Tuning a nanobody against a Crp-type helix-turn-helix protein

The surface covered here is a mostly helical patch on an HTH crp-type domain-containing protein from a Bacteroidota bacterium, where aromatic and aliphatic side chains sit among polar and acidic ones. The binder is a 114-residue nanobody, whose three variable loops are CDR1, CDR2 and CDR3.

Target sequence: MFGFNIIKRYCDQNTDLLGTLHTILYNQINGRMATTLLYIDSFKQDYPEIFQLLSRKDIANFAGTSTESAVKLLKTVEKDGLIQLIEKNISIINYEALTEISKRG

Starting nanobody: QVQLQESGGGLVQAGGSLRLSCAASGSSIRNLPVGWYRQAPGKQREFVAISYSERTKYAGSVKGRFTISRDNAKNTVYLQMNSLEPEDTAVYYCNVFQNGVAYWGQGTQVTVSA

Co-folded model of the target and the binder:
């Protein structure tokens, strides 16, 4: 396992450093899920409800993981404020952070 | 790691047909999401077709005219393009999504003349 610090030049908001590091490590574990979400998002221009059309099993298969793991990962990414889960729909909240996580793999 | 090479592009008159091929190597594309995208000059790359889990989806502008298919024995993806229009002029890219990673070919030019 490995870590990734999110560094903001202007914002050392007295963030709990240990909690922040735990979140970054967990997000890097989710790099394949981040890439998968961005990949699916690329279809939304023609299929605005694309996330509603794909099952959690479909999303898991794209990411190369089990359905159970995909569900847990999605809930974790939501808890971190990067996406919002509304029924079957997934809204990307923070594209920049999600993109950075996808690059860390 | 999968590598992709598109072919079959060229110049064709409006109303004509072309079949694009995307040969994959390094890994089997069986059971993987595979797709076609295109990029016209000065525009962003846009979705054309995707095949996944025995399903296919198409962009509205090509539905009914384009067909994505696979030949798993040849590890190859195809895009049959019928009733071509000048607006279909673009570089066409194939794509395979494997274990959270998107792999892209180098593209093949399709030019449709009036």
């Amino acid at each position: 396992m490995f870590g990734f610090n999110i560094i903001k030049r202007y914002c050392d908001q007295n963030t709990d450093l240990l909690g922040t590091l735990h979140t970054i490590l967990y997000n890097q574990i989710n790099g394949r899920m981040a890439t998968t979400l961005l990949y699916i998002d690329s279809f939304k221009q023609d299929y605005p409800e694309i996330f509603q059309l794909l099952s959690r099993k479909d999303i898991a298969n794209f990411a190369g993981t089990s359905t159970e793991s995909a569900v847990k990962l999605l809930k974790t990414v939501e808890k971190d404020g990067l996406i919002q889960l509304i029924e079957k729909n997934i809204s990307i909240i923070n594209y920049e952070a999600l993109t950075e996580i996808s690059k860390r793999g | 790691q999968v590598q992709l090479q598109e072919s079959g592009g060229g110049l064709v008159q409006a109303g004509g047909s072309l079949r694009l091929s995307c040969a994959a190597s390094g890994s089997s594309i069986r059971n993987l999401p595979v797709g076609w995208y295109r990029q016209a000059p000065g525009k962003q790359r846009e979705f054309v077709a995707i095949s996944y889990s025995e399903r296919t989806k198409y962009a509205g502008s090509v539905k009914g005219r384009f067909t994505i298919s696979r030949d798993n024995a040849k590890n190859t993806v195809y895009l049959q393009m019928n009733s071509l229009e000048p607006e279909d002029t673009a570089v066409y890219y194939c794509n395979v999504f494997q274990n959270g990673v998107a792999y892209w070919g180098q593209g093949t030019q399709v030019t449709v003349s009036a």

All structures and binding outcomes here are computed predictions, not measurements. Residues are numbered sequentially along each chain, not by an antibody scheme. Mutations are always in the binder, and each variant is built on and compared with the baseline, the best design so far.

1. Problem: Evaluate N99L: better binder, worse binder, or equivalent? Solution: A worse binder, by prediction. This CDR3 mutation trades a hydrogen-bonding amide for a hydrophobic side chain of similar size. Neither the starting design nor the variant can be placed reliably on the target, so no contact explains the result. The start remains the baseline.

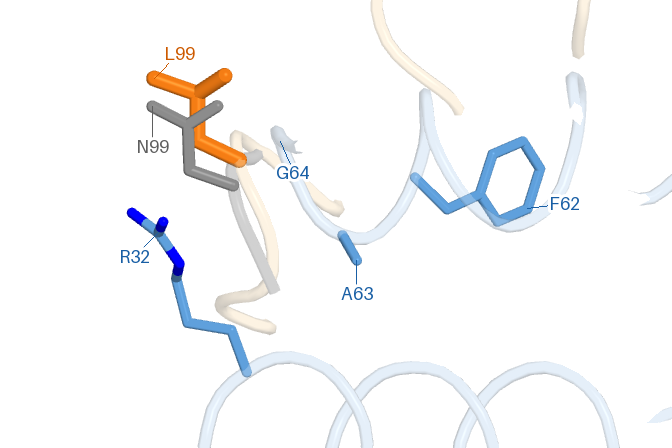
Binder mutation N99L with target R32, F62, A63 and G64, showing the old side chain in gray, the new one in orange and target residues in blue. Throughout, dashed lines are the polar contacts of just the one model drawn; only those that persist from model to model count as bonds in the text.

2. Problem: Is Y52Q+Y58H+G100K expected to enhance or reduce affinity? Solution: It is expected to reduce it. Two CDR2 tyrosines become smaller polar residues, while CDR3 gains a positive charge. The binding geometry is uncertain, and the three effects cannot be separated.

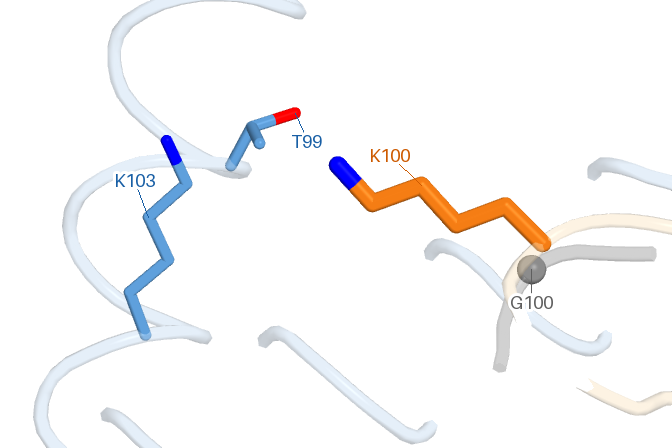
G100K with target T99 and K103, the old binder laid onto the new pose.

3. Problem: What is the expected binding outcome of F97W? Solution: Diminished binding is predicted. Tryptophan keeps this CDR3 position aromatic but adds bulk and a hydrogen-bond donor. The larger ring brings no dependable docking arrangement, so the baseline keeps phenylalanine.

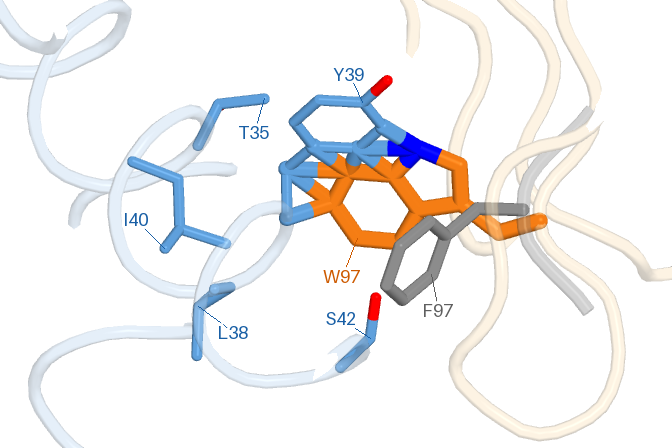
F97W with target T35, L38, Y39, I40 and S42.

4. Problem: Is S53D+R55S+G100D likely to make the binder stickier? Solution: No, it is predicted to be less sticky. Adding two aspartates and removing an arginine makes CDR2 and CDR3 more negative. Without a trustworthy pose, there is no telling whether charge is the cause.

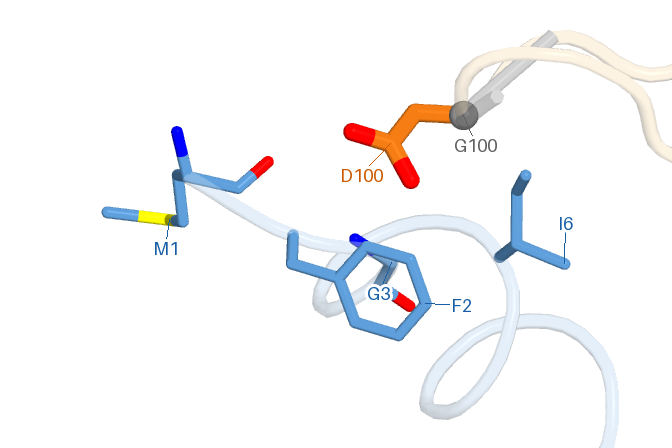
G100D with target M1, F2, G3 and I6, the old binder laid onto the new pose.

5. Problem: What does G100E do to affinity? Solution: It lowers the predicted affinity. This time the CDR3 glycine changes alone. Glycine allows backbone shapes that other residues resist, so glutamate may restrict the loop, though there are no reliable contacts to support that idea.

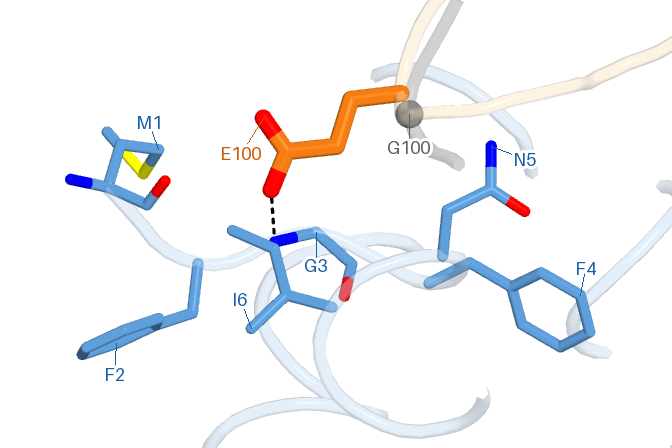
G100E with target M1 through I6, the old binder overlaid on the new pose.

6. Problem: Is Y52S a better, worse or equivalent binder? Solution: It is computed to be worse. Serine keeps a hydroxyl in CDR2 but gives up the broad aromatic ring. What that ring might touch in the starting design is unresolved.

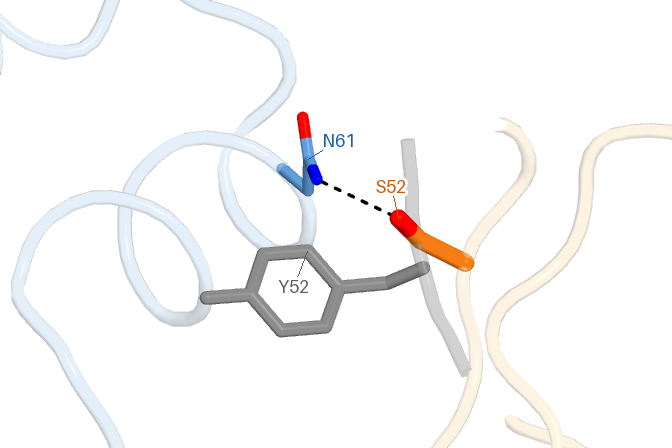
Y52S with target N61, the old binder overlaid on the new pose.

7. Problem: Should G100Q enhance or reduce affinity? Solution: A reduction is expected. Glutamine resembles glutamate without the charge, and both lose to glycine here. That suggests negative charge is not the whole problem, although the binder's placement remains unsettled.

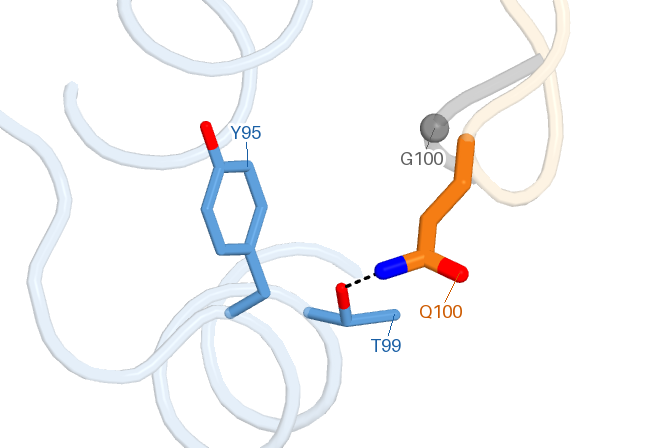
G100Q with target Y95 and T99, the old binder laid onto the new pose.

8. Problem: What binding outcome is expected from R55Y+Y58E+F97R? Solution: Probably diminished binding, according to the prediction. CDR2 loses a positive charge and gains a negative one, while a hydrophobic ring in CDR3 becomes arginine. No convincing complex emerges, and no single mutation can be blamed.

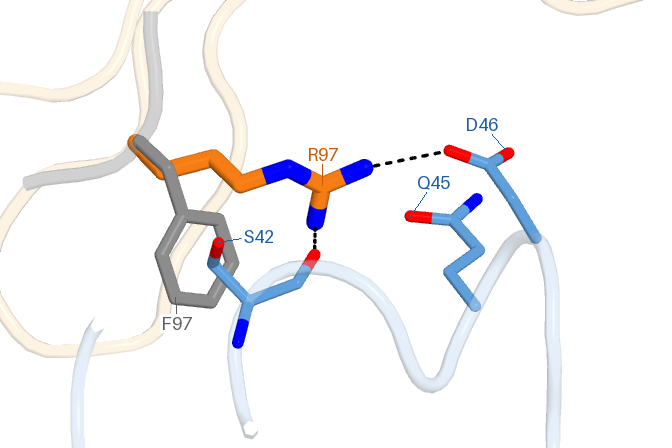
F97R with target S42, Q45 and D46, the old binder superimposed on the new pose.

9. Problem: Is F97D likely to make the binder stickier? Solution: No, the modelled binder is less sticky. Aspartate is short, charged and costly to bury, nearly the opposite of phenylalanine. The position may prefer a hydrophobic residue, but that inference rests on chemistry, since the docking is uncertain.

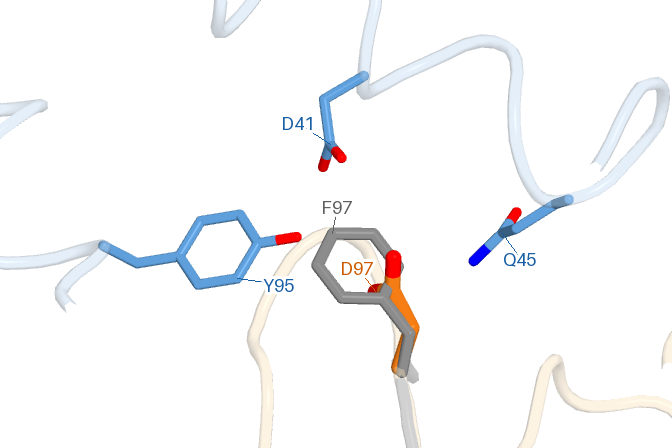
F97D with target D41, Q45 and Y95, the old binder superimposed on the new pose.

10. Problem: What does S53Y+R55H+F97W do to affinity? Solution: It lowers the computed affinity. Two new rings in CDR2 fail to rescue the CDR3 tryptophan, which also loses on its own. The added aromatic surface still yields no well-defined interface.

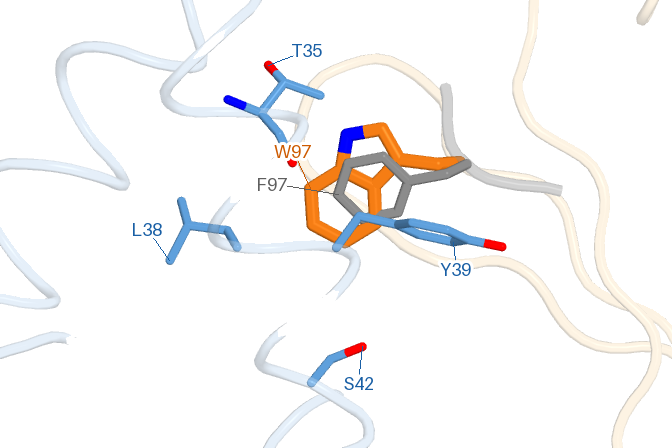
F97W with target T35, L38, Y39 and S42, the old binder laid onto the new pose.

11. Problem: Evaluate F97H: better, worse, or equivalent? Solution: A worse binder is predicted. Histidine keeps a flat ring but is smaller and more polar than phenylalanine. Ring shape alone seems insufficient, though the pose is too doubtful to say why.

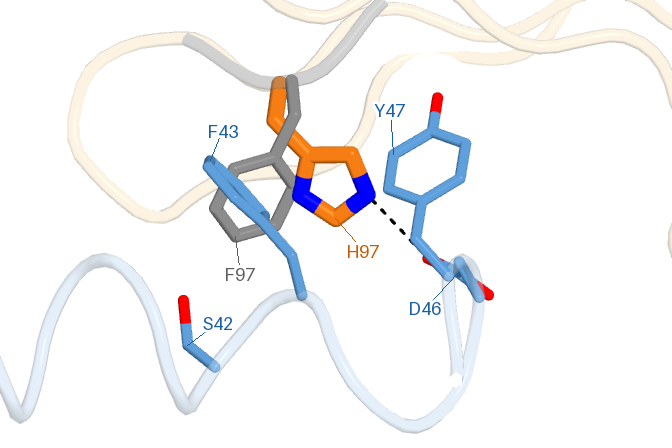
F97H with target S42, F43, D46 and Y47, the old binder overlaid on the new pose.

12. Problem: Is F97P expected to be affinity-enhancing or affinity-reducing? Solution: Expected to be reducing. Proline removes the aromatic ring and the backbone NH, and constrains the chain in CDR3. No reliable contacts distinguish these effects. The starting design is still the baseline.

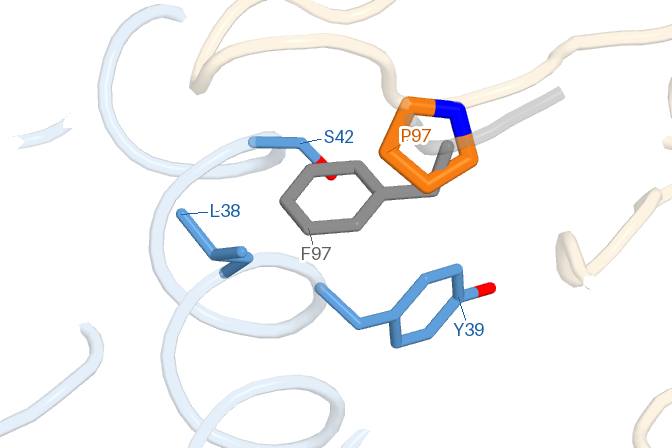
F97P with target L38, Y39 and S42, the old binder laid onto the new pose.

13. Problem: What is the expected binding outcome of P33F? Solution: Greatly improved binding is predicted. With proline at this CDR1 position, the binder has no settled placement. With phenylalanine it docks in a defined way, the new ring resting against target Y39, F43, I50 and F62. Those three aromatics and an isoleucine offer a hydrophobic surface that a phenyl ring can shield from water, which plausibly anchors the interface. P33F joins the baseline.

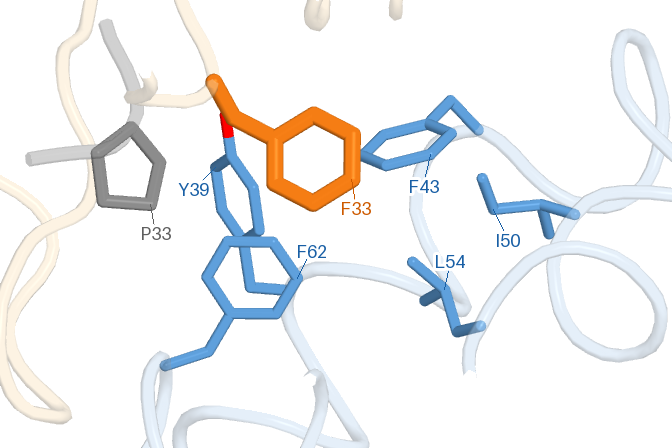
P33F with target Y39, F43, I50, L54 and F62.

14. Problem: Is L32N likely to make the binder stickier? Solution: No, predicted binding is about unchanged. Although this CDR1 position neighbours binder F33, neither leucine nor asparagine makes a consistent contact with the target, which probably explains the indifference. The baseline keeps L32.

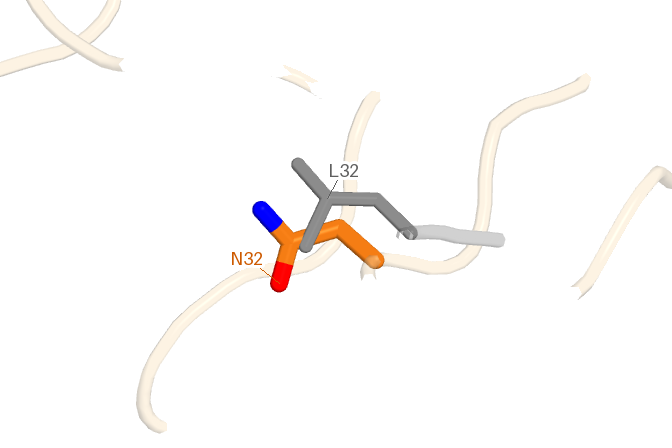
L32N, with no target residue close enough to be drawn.

15. Problem: What does R55K do to affinity? Solution: It sharply lowers the predicted affinity. In CDR2, arginine lies against target L53, whereas lysine only grazes it. Both are positive, so the loss seems to concern shape: arginine's longer reach and flat guanidinium group may cover the leucine better. Even a conservative swap can be costly, and R55 stays.

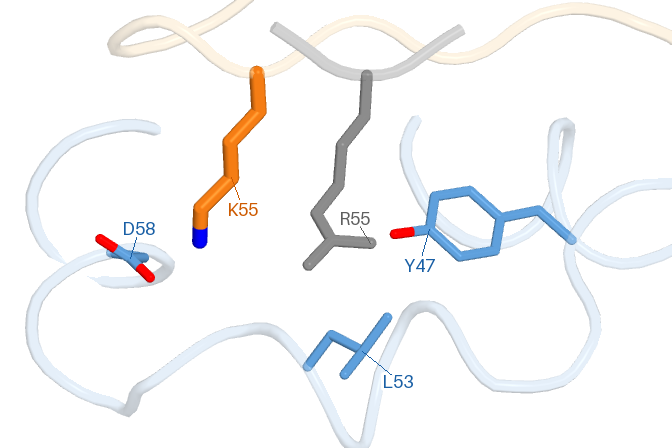
R55K with target Y47, L53 and D58.

16. Problem: Evaluate Y52K+N95L+G100R: better, worse, or equivalent? Solution: A far worse binder, by prediction. In the baseline, Y52 of CDR2 sits against target L54 and F62. In CDR3, N95 touches and hydrogen-bonds to target Y39, and G100 forms a backbone-to-backbone hydrogen bond with target F62. The variant no longer docks reliably. Placing a charge beside hydrophobic residues, removing a bonding amide and restricting the glycine backbone could each contribute. None is carried forward.

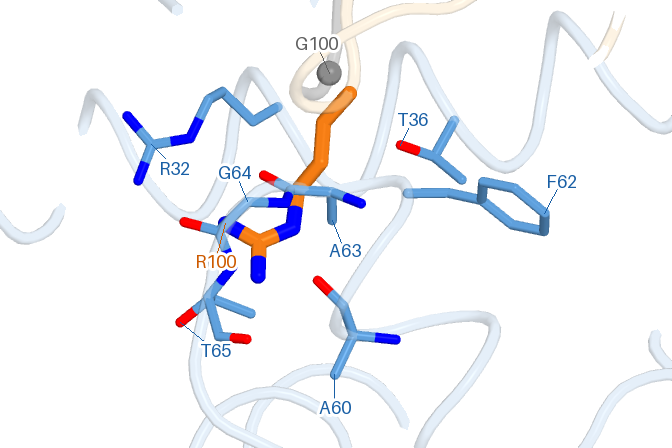
G100R with target R32, T36, F62, A63 and G64, the variant laid onto the earlier design's pose.

17. Problem: Is Y52F+F97L+A102L expected to enhance or reduce affinity? Solution: It is expected to enhance it. In CDR2, position 52 sheds its hydroxyl and shifts from target L54 and F62 to I50 and L54. In CDR3, F97 contacts target T35, T36, Y39 and F62, while L97 keeps just T36. L102 presses against target Y39, which alanine only brushes. Elsewhere, the backbone of binder N31 gains a hydrogen bond to target N61, and the binder's framework Y37 trades its hydrogen bond to target S42 for one to Y39, also packing against that ring. Binder N95 stops packing against Y39, and binder K57 loses its salt bridge to target E49. A better overall hydrophobic fit may outweigh these losses, but no mutation can be credited alone. All three enter the baseline.

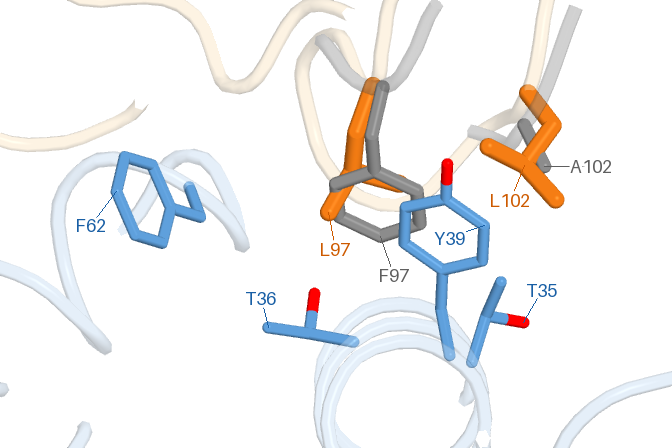
F97L+A102L with target T35, T36, Y39 and F62.

18. Problem: What binding outcome is expected from L102F? Solution: Greatly diminished binding is predicted. Leucine at this CDR3 position rests on target Y39, but with phenylalanine the binder loses its well-defined placement. Two aromatic rings can pair well, yet this spot may lack room for a larger, stiffer side chain. The baseline keeps L102.

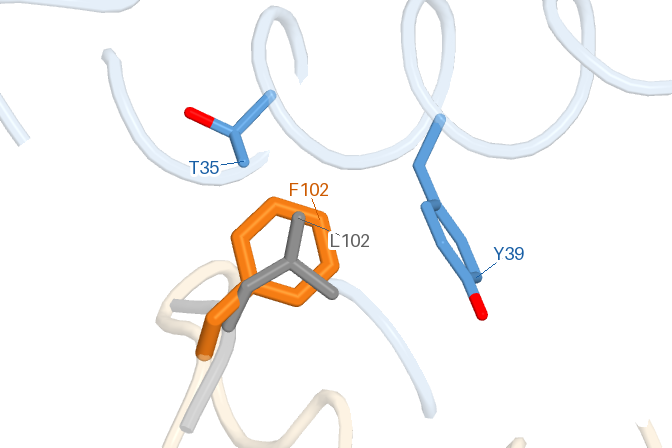
L102F with target T35 and Y39.

19. Problem: Is K57L likely to make the binder stickier? Solution: Yes, it is predicted to be stickier. Both side chains at this CDR2 position lie against target Y47, so the contacts alone do not explain the gain. Lysine has already lost its salt bridge to target E49, and leucine may cover the ring without the cost of partly burying an unpaired charge. K57L joins the baseline.

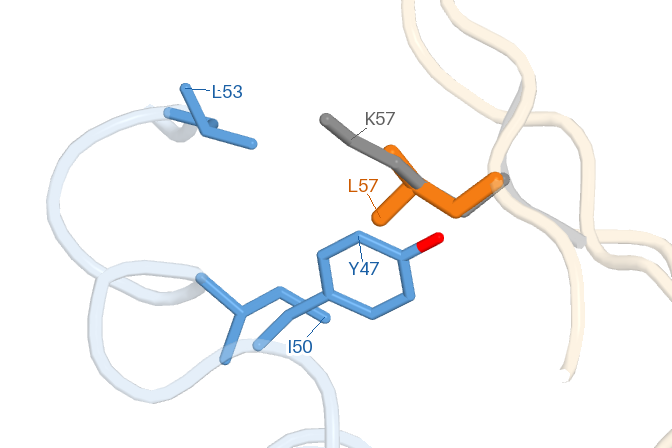
K57L with target Y47, I50 and L53.

The best design overall is P33F+Y52F+K57L+F97L+A102L. It is predicted to bind far better than the start, with a confidently modelled interface.

Final nanobody: QVQLQESGGGLVQAGGSLRLSCAASGSSIRNLFVGWYRQAPGKQREFVAISFSERTLYAGSVKGRFTISRDNAKNTVYLQMNSLEPEDTAVYYCNVLQNGVLYWGQGTQVTVSA

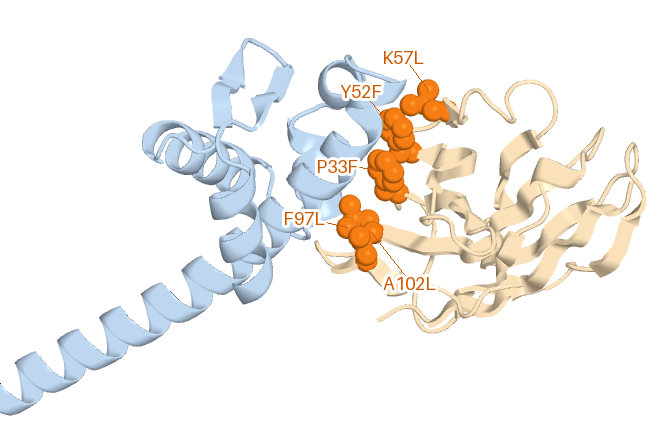
The whole final complex, with the target in pale blue, the binder in pale orange and the side chains that differ from the start as orange spheres.

So what does this target want? The predictions favor hydrophobic cover for its Y39, F43 and F62, above all from phenylalanine at binder position 33. Around that ring, binder L97 reaches target T36, Y39 and F62 in the final model, binder L102 meets target Y39, and binder Y37, F47 and I50 gather on target F43. CDR2 extends the cover with an aromatic F52 against target I50, L53 and L54, an arginine at 55 against target L53, and a leucine at 57 against target Y47.

The favored design also has polar partners. Binder Y37 and N95 hydrogen-bond to target Y39, and binder S53 to target D58. The binder's backbone adds bonds from N31 to target N61, from Y58 to target Y47, and from N99 and G100 to the backbone of target F62.

The predictions argue strongly against lysine at binder position 55 and phenylalanine at 102. Every variant that replaces G100 fares worse. So do N99L, Y52S and tryptophan, histidine, aspartate or proline at 97, though these are tried only on the uncertainly docked start. Overall, the predictions favor closely fitted hydrophobic side chains over sheer bulk, with the CDR3 glycine and the hydrogen-bonding residues left in place.